Engineer: This site on a DUF7689 domain-containing protein from the Terrabacteria group mixes arginines and aspartates with aromatic and aliphatic side chains. How can a nanobody accommodate both charged and oily surfaces?

The target is: MNGRLEYRKLLRFPNLENTEYEVTSEETVDYNCFAFVAGEEDCRWDPVDPDGYWPDGVPRELTLDAFIKAYQTIGYECCDNGEIEPGFQKIAIYTYNGEPQHAAIQEENGMWKSKLGDWEDIQHELKGLENPNYYGVVQQILKRPVNLLK

The starting nanobody is: QVQLVESGGGLVQAGGSLRLSCAASGATSSLDEVTWFRQAPGKEREFVAAVLWGDGRTTYLPSVKGRFTISRDNAKNTVYLQMSSLKPEDTAVYYCGGLVLISGFAFSTKEYWGQGTQVTVSS

Predicted complex (target, then binder):
């Protein structure tokens, strides 16, 4: 494994050709991107699938507001930018046609990490996974104090 | 479940043409992408061409662009790879792969593969 995505996977993410990225895991179906940014690698966060995990008390809806509320249950609050902010952990929610489709978590060096569906984890630039057909655009940044990470 | 069966391989002289078929059956309404790969002995599997179901986009390995055309026939649930101007280096087992969309949410997918069809290009 050379840290590169298979060519066919790259065609779904047009910004990766001109940005920094590296594959950081094997493929797995054990978790999705939303669980991954919550620090979970043994479940799938999914408000639509009745077998998917979703926080109690949060509407099971594919809406930005519901996803914001879901991450608020683990200490996140809305934030207006993805810049490194000492003392804080940030995540980003991507939306396509107004619906959440992807999430990424910020690393200490300002790069981002996320899970590509059932494919690999990937380290990438924040806008490296934007695309007009699938993940859409970064729509919301959230942050929480690092001392809540456990 | 989706089943994929390739056909149309064979022996052809350099400069010749072949059309490969990938017939899909089963739960085909959830297909999101069909991809042709190839694998020569002792080499890793190589992407050749793909067609995306949602928007009909196609893409090609640069070395085959202009020589190969991927297309689909929705009525037959079949994807074709029209190969022309074949070269000895195109010799390989050609596999059809399908991505099935488990959920539209976060592109949760599952991959299915055919058994392959041999293409041999003689010089």
């Amino acid at each position: 494994m050379n840290g590169r995505l298979e060519y066919r996977k790259l065609l779904r993410f047009p910004n990766l050709e001109n940005t920094e990225y590296e594959v950081t895991s094997e493929e797995t179906v054990d978790y999705n991107c939303f669980a991954f940014v919550a620090g979970e690698e043994d479940c799938r966060w999914d408000p639509v699938d009745p077998d998917g995990y979703w926080p109690d008390g949060v509407p099971r809806e594919l809406t930005l507001d519901a996803f914001i509320k879901a991450y608020q249950t683990i200490g996140y609050e809305c934030c207006d930018n993805g810049e490194i902010e000492p003392g804080f952990q940030k995540i980003a929610i991507y939306t396509y046609n107004g619906e959440p489709q992807h999430a990424a978590i910020q690393e200490e060096n300002g790069m981002w990490k996320s899970k590509l569906g059932d494919w690999e984890d990937i380290q990438h630039e924040l806008k490296g996974l934007e695309n007009p057909n699938y993940y859409g655009v970064v729509q919301q940044i959230l942050k929480r104090p690092v001392n809540l990470l456990k | 479940q989706v089943q994929l069966v390739e056909s149309g391989g064979g022996l052809v002289q350099a400069g010749g043409s072949l059309r490969l078929s990938c017939a899909a059956s089963g739960a085909t309404s959830s297909l999101d992408e069909v991809t042709w790969f190839r694998q020569a002995p002792g080499k890793e599997r190589e992407f050749v061409a793909a067609v995306l179901w949602g928007d009909g986009r196609t893409t090609y390995l640069p070395s085959v662009k202009g020589r190969f055309t991927i297309s689909r026939d929705n009525a037959k649930n079949t994807v074709y790879l029209q190969m022309s101007s074949l070269k000895p280096e195109d010799t390989a087992v050609y596999y059809c792969g399908g991505l099935v969309l488990i959920s539209g949410f976060a592109f949760s997918t599952k991959e299915y593969w055919g058994q392959g069809t041999q293409v041999t290009v003689s010089s």

Analyst: All structures and outcomes here are computed predictions, not measurements. Numbering runs sequentially along each chain, not by an antibody scheme. Initially, the binder's CDR1 forms salt bridges with target R8 and R12, its framework and CDR2 meet Y7, R8 and L11, and CDR3 reaches aromatics including F34, W119 and Y134.

Engineer: What do F107G and T109F do in CDR3?

Analyst: Together they are expected to enhance affinity. Binder position 107 trades packing against target Y134 and Y135 for backbone hydrogen bonds to N32 and R44, while binder A106 takes over the tyrosines. Where T109 only grazes the target, F109 rests against G117, D118 and W119. Neither mutation earns separate credit, and both enter the parent sequence, the best design so far.

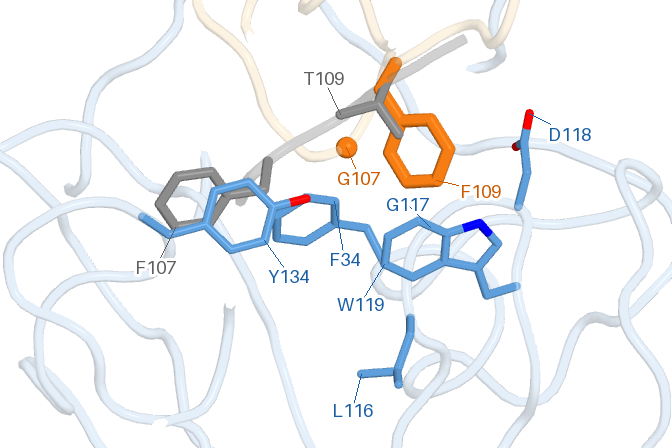
F107G and T109F near target W119 and Y134, with old side chains gray, new ones orange and target residues blue. In every panel, a dashed line is a polar contact in that particular model; some don't hold up in repeat predictions, and the text doesn't count them.

Engineer: What about L52T with R57Q in CDR2?

Analyst: That variant is predicted to be strongly deleterious. In the parent sequence, L52 and R57 only brush target R12 and L11, respectively. The variant cannot be placed reliably, and such light contacts do not explain so large a loss.

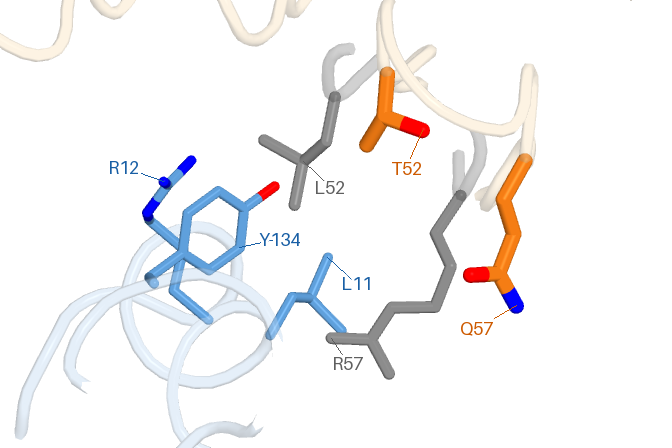
L52T and R57Q with target L11, R12 and Y134.

Engineer: And A106S in CDR3?

Analyst: It is expected to reduce affinity, so alanine stays. A106 nestles against target Q101, Y134 and Y135, and its backbone hydrogen-bonds to Q101. Serine keeps only a faint contact with Q101, suggesting that a hydroxyl fits this loop arrangement poorly.

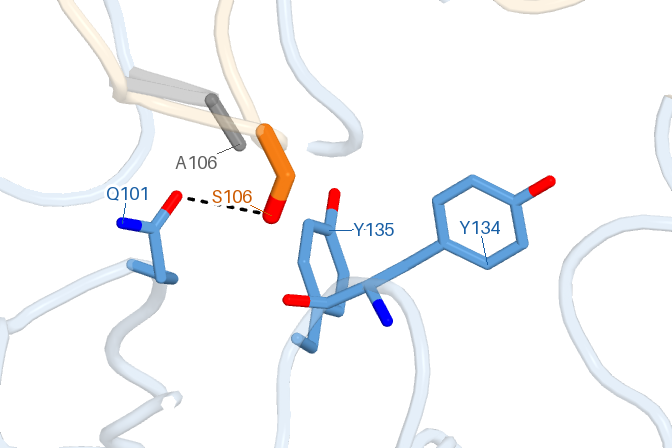
A106S with target Q101, Y134 and Y135.

Engineer: Suppose A106G accompanies E33D in CDR1?

Analyst: The pair is predicted to be neutral, leaving the parent sequence unchanged. Binder D33 preserves the salt bridges to target R8 and R12. G106 loses alanine's packing but forms backbone hydrogen bonds with target Q101 and G117.

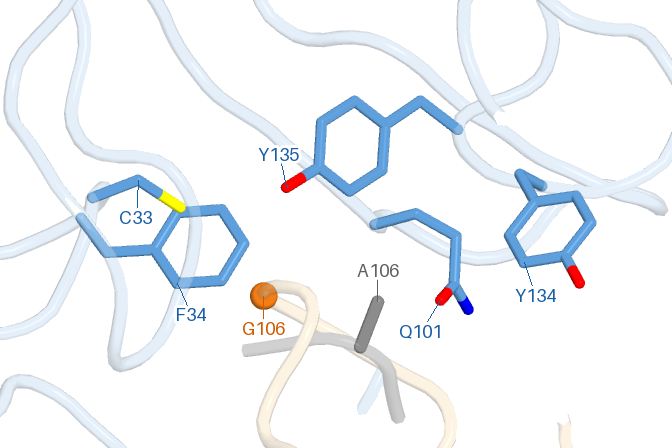
A106G with target F34, Q101, Y134 and Y135.

Engineer: And E33D alone?

Analyst: It is predicted to be beneficial and is carried forward. The shorter acid still pairs with target R8 and R12 and now lies against R8. Binder T35 gains a hydrogen bond to R8, and binder D32 to target Y134. Aspartate may seat CDR1 more snugly, a benefit that A106G apparently cancels in the previous variant.

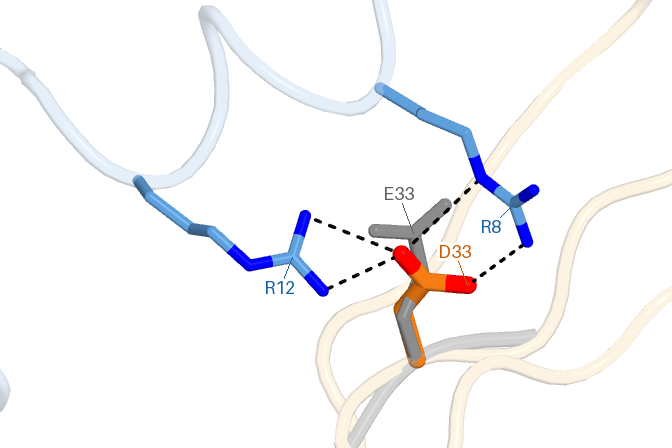
E33D with target R8 and R12.

Engineer: How does D33K fare alongside T59D in CDR2?

Analyst: The pair is expected to reduce affinity sharply, and no dependable binding arrangement emerges. Lysine puts positive charge where the binder's acid meets target R8 and R12, while D59 puts charge where threonine contacts target Y7 and L11. Either could be responsible.

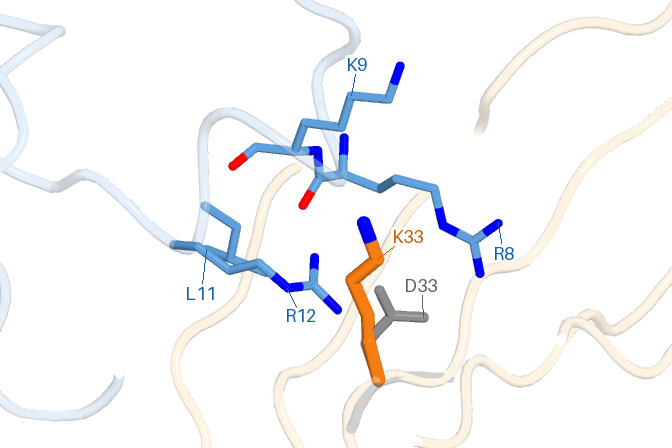
D33K with target R8, K9, L11 and R12.

Engineer: What does A106S do in the current parent sequence?

Analyst: This time it is expected to enhance affinity, and it is kept. With D33 present, binder A106 has a backbone hydrogen bond to target R44 instead of its earlier packing. Serine merely skims target R44, D46, G117 and D118. Those contacts do not explain the gain, though more polar surroundings may accommodate a hydroxyl better.

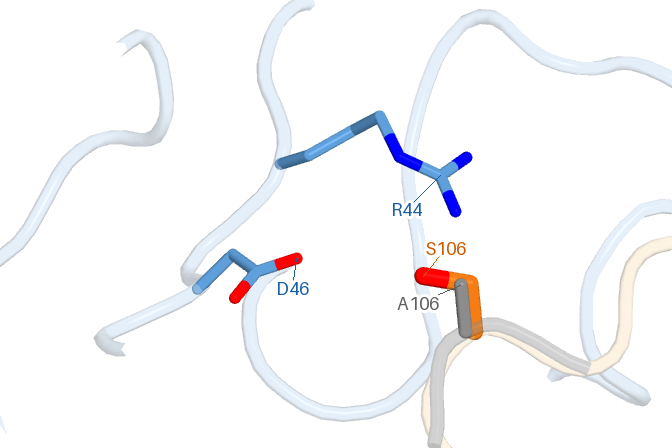
A106S with target R44 and D46.

Engineer: What follows from G98V and L99G in CDR3?

Analyst: They are predicted to be strongly deleterious. Binder L99 leans on target R8 and G98 grazes it, but neither replacement holds a stable contact. The nanobody shifts, and its D33 and T35 lose R8. Added bulk at 98 or missing bulk at 99 could unsettle that arginine's surroundings.

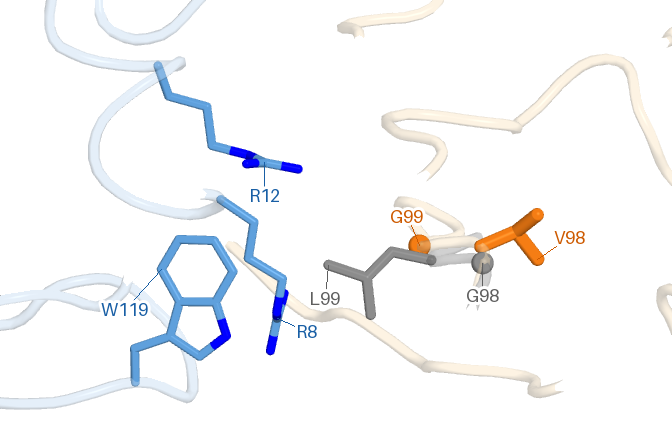
G98V and L99G with target R8, R12 and W119.

Engineer: And D32Q in CDR1?

Analyst: It is expected to reduce affinity greatly. Glutamine still touches target Y134 but loses aspartate's hydrogen bond to it and the salt bridge to R12. The binder moves, and its D33 and T35 release target R8, so the acid probably helps position the whole loop.

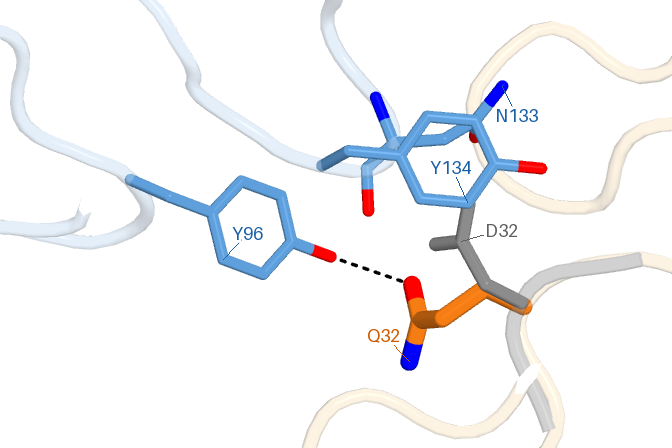
D32Q with target Y96, N133 and Y134.

Engineer: What happens with G97K and F109D in CDR3?

Analyst: This variant is predicted to be severely deleterious, with no trustworthy placement on the target. In the parent sequence, G97 lightly touches target R8, and F109 lies against target R12 and W119. Lysine could crowd and repel R8, while aspartate removes an aromatic face from beside the tryptophan. Their effects cannot be separated here.

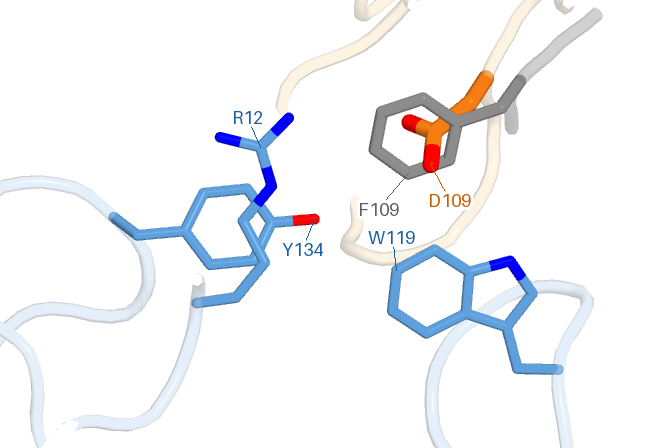
F109D with target R12, W119 and Y134.

Engineer: What about D33E with F105N in CDR3?

Analyst: The combination is predicted to be highly deleterious. Binder F105 fits against target F34, D46, P47, L62 and F67, whereas asparagine contacts Q101 in a shifted complex. Binder E33 retains the salt bridges. Leaving that largely hydrophobic patch is plausibly costly, but the variant also undoes a favorable mutation.

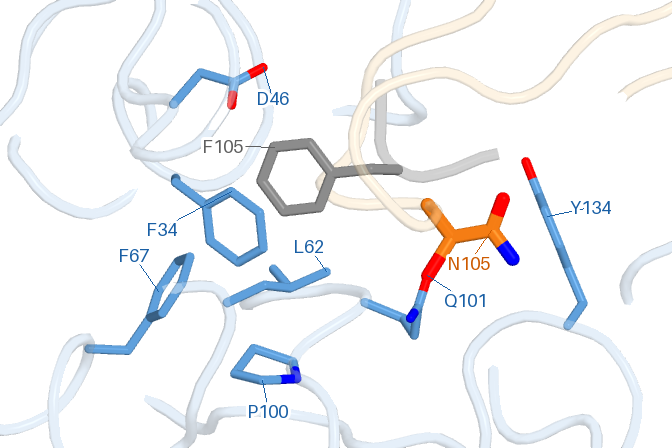
F105N with target F34, D46, L62, F67 and Q101.

Engineer: And D33Y together with G107P?

Analyst: They are expected to reduce affinity substantially, and the binder's position becomes uncertain. Tyrosine cannot replace the salt bridges from binder D33 to target R8 and R12. Binder G107 shares a backbone hydrogen bond with target D118, which proline, being rigid and lacking an amide hydrogen, might disrupt. Either mutation could account for the loss.

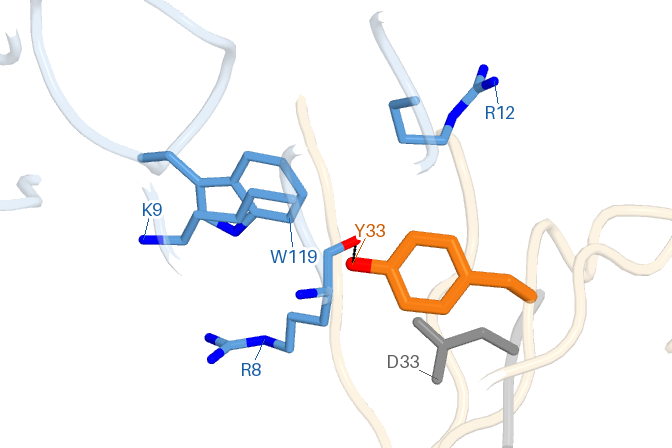
D33Y with target R8, K9, R12 and W119.

Engineer: How do L52H and S106E compare with the parent sequence?

Analyst: Together they are predicted to be strongly deleterious, and no reliable complex is modelled. Binder L52 now sits against target L11 and R12, where a more polar histidine may fit poorly. Binder S106 lies near target D46 and D118, so a longer, negative side chain could bring both crowding and repulsion.

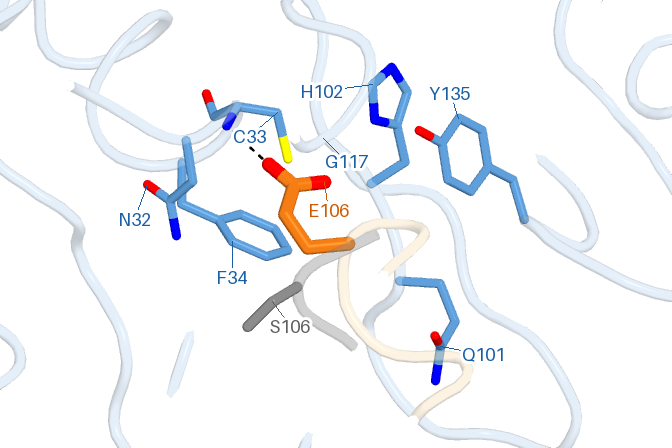
S106E with target F34, Q101, G117 and Y135.

Engineer: What does D32L do?

Analyst: It is expected to reduce affinity sharply. Like glutamine, leucine stays against target Y134 but gives up the hydrogen bond there and the salt bridge to R12. Again the nanobody shifts, and its D33 and T35 part from target R8. Since polar and nonpolar replacements behave alike, the carboxylate itself seems to matter.

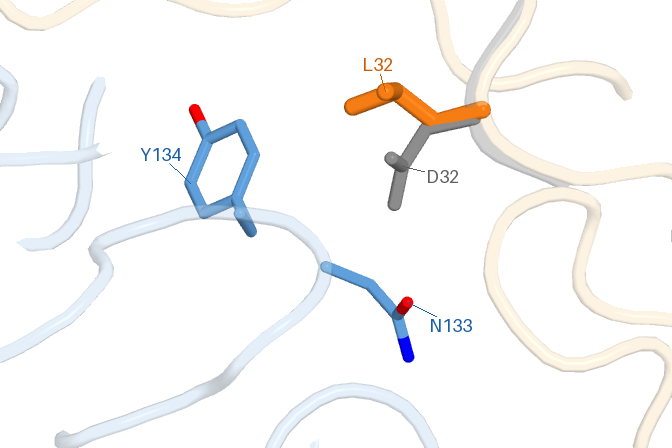
D32L with target N133 and Y134.

Engineer: And F109N by itself?

Analyst: That mutation is predicted to be deleterious. Asparagine exchanges the ring's contacts with target R12 and W119 for a backbone hydrogen bond to D118. Binder L99 picks up W119, but binder D32 loses target Y134, and binder F47 loses target R8. A small polar group appears to be a poor substitute for a broad ring against arginine and tryptophan.

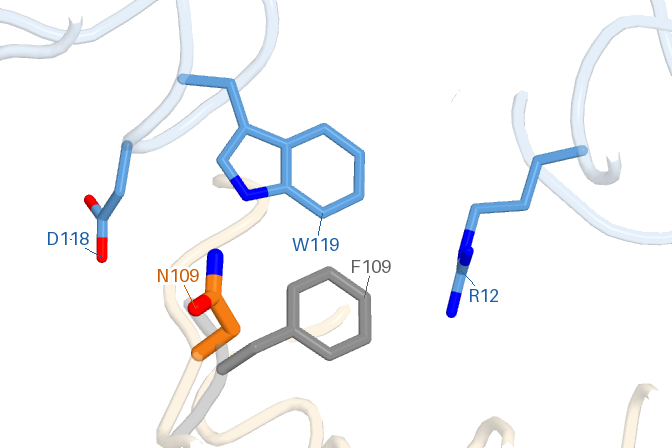
F109N with target R12, D118 and W119.

Engineer: What about V34I in CDR1 with G107F in CDR3?

Analyst: The pair is expected to enhance affinity, and both mutations are kept. Neither valine nor isoleucine at binder position 34 makes a lasting target contact. Position 107 swaps its backbone hydrogen bond with target D118 for packing against F13, G117, W119, Y134 and Y135. Filling that aromatic cluster is a plausible explanation, although I34 could contribute indirectly.

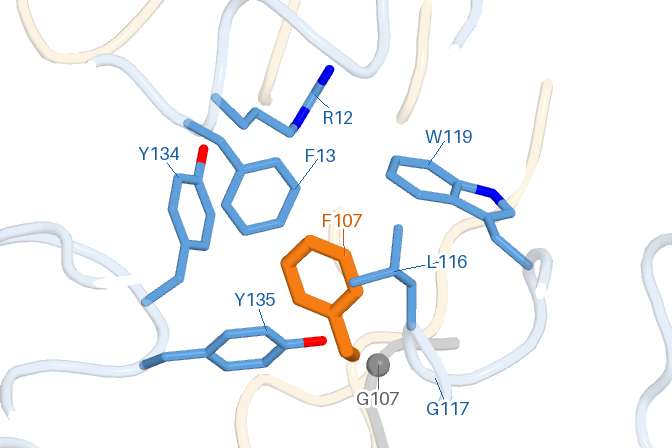
G107F with target F13, G117, W119, Y134 and Y135.

Engineer: Which design comes out best overall?

Analyst: That last variant does, and its sequence is: QVQLVESGGGLVQAGGSLRLSCAASGATSSLDDITWFRQAPGKEREFVAAVLWGDGRTTYLPSVKGRFTISRDNAKNTVYLQMSSLKPEDTAVYYCGGLVLISGFSFSFKEYWGQGTQVTVSS

It carries E33D, V34I, A106S and T109F, with the original F107 restored. Its interface is confidently modelled, and the combined mutations are expected to enhance affinity greatly over the starting nanobody.

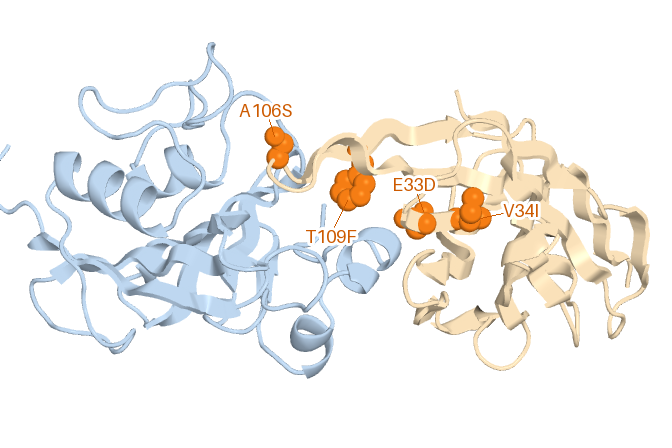
The whole final complex, with the target pale blue, the binder pale orange and side chains that differ from the start as orange spheres.

Engineer: So what does this target want from a binder?

Analyst: The predictions favor aspartates at binder positions 32 and 33 to engage target R12 and R8, with binder T35, F37, F47, L99 and E111 also gathered around R8. They favor phenylalanines along CDR3: at 105 for target F34, L62 and F67, at 107 for the cluster around W119 and Y134, and at 109 for R12 and W119. Binder L52 and T59 cover target L11, and position 106 suits a small residue, with the choice of alanine or serine depending on the rest of the sequence.

They argue against removing the CDR1 acids or exchanging the rings at 105 and 109 for small polar groups. Bulk at 97 or 98, charge at 59 or 106, and proline at 107 also look risky, though that evidence comes only from paired mutations.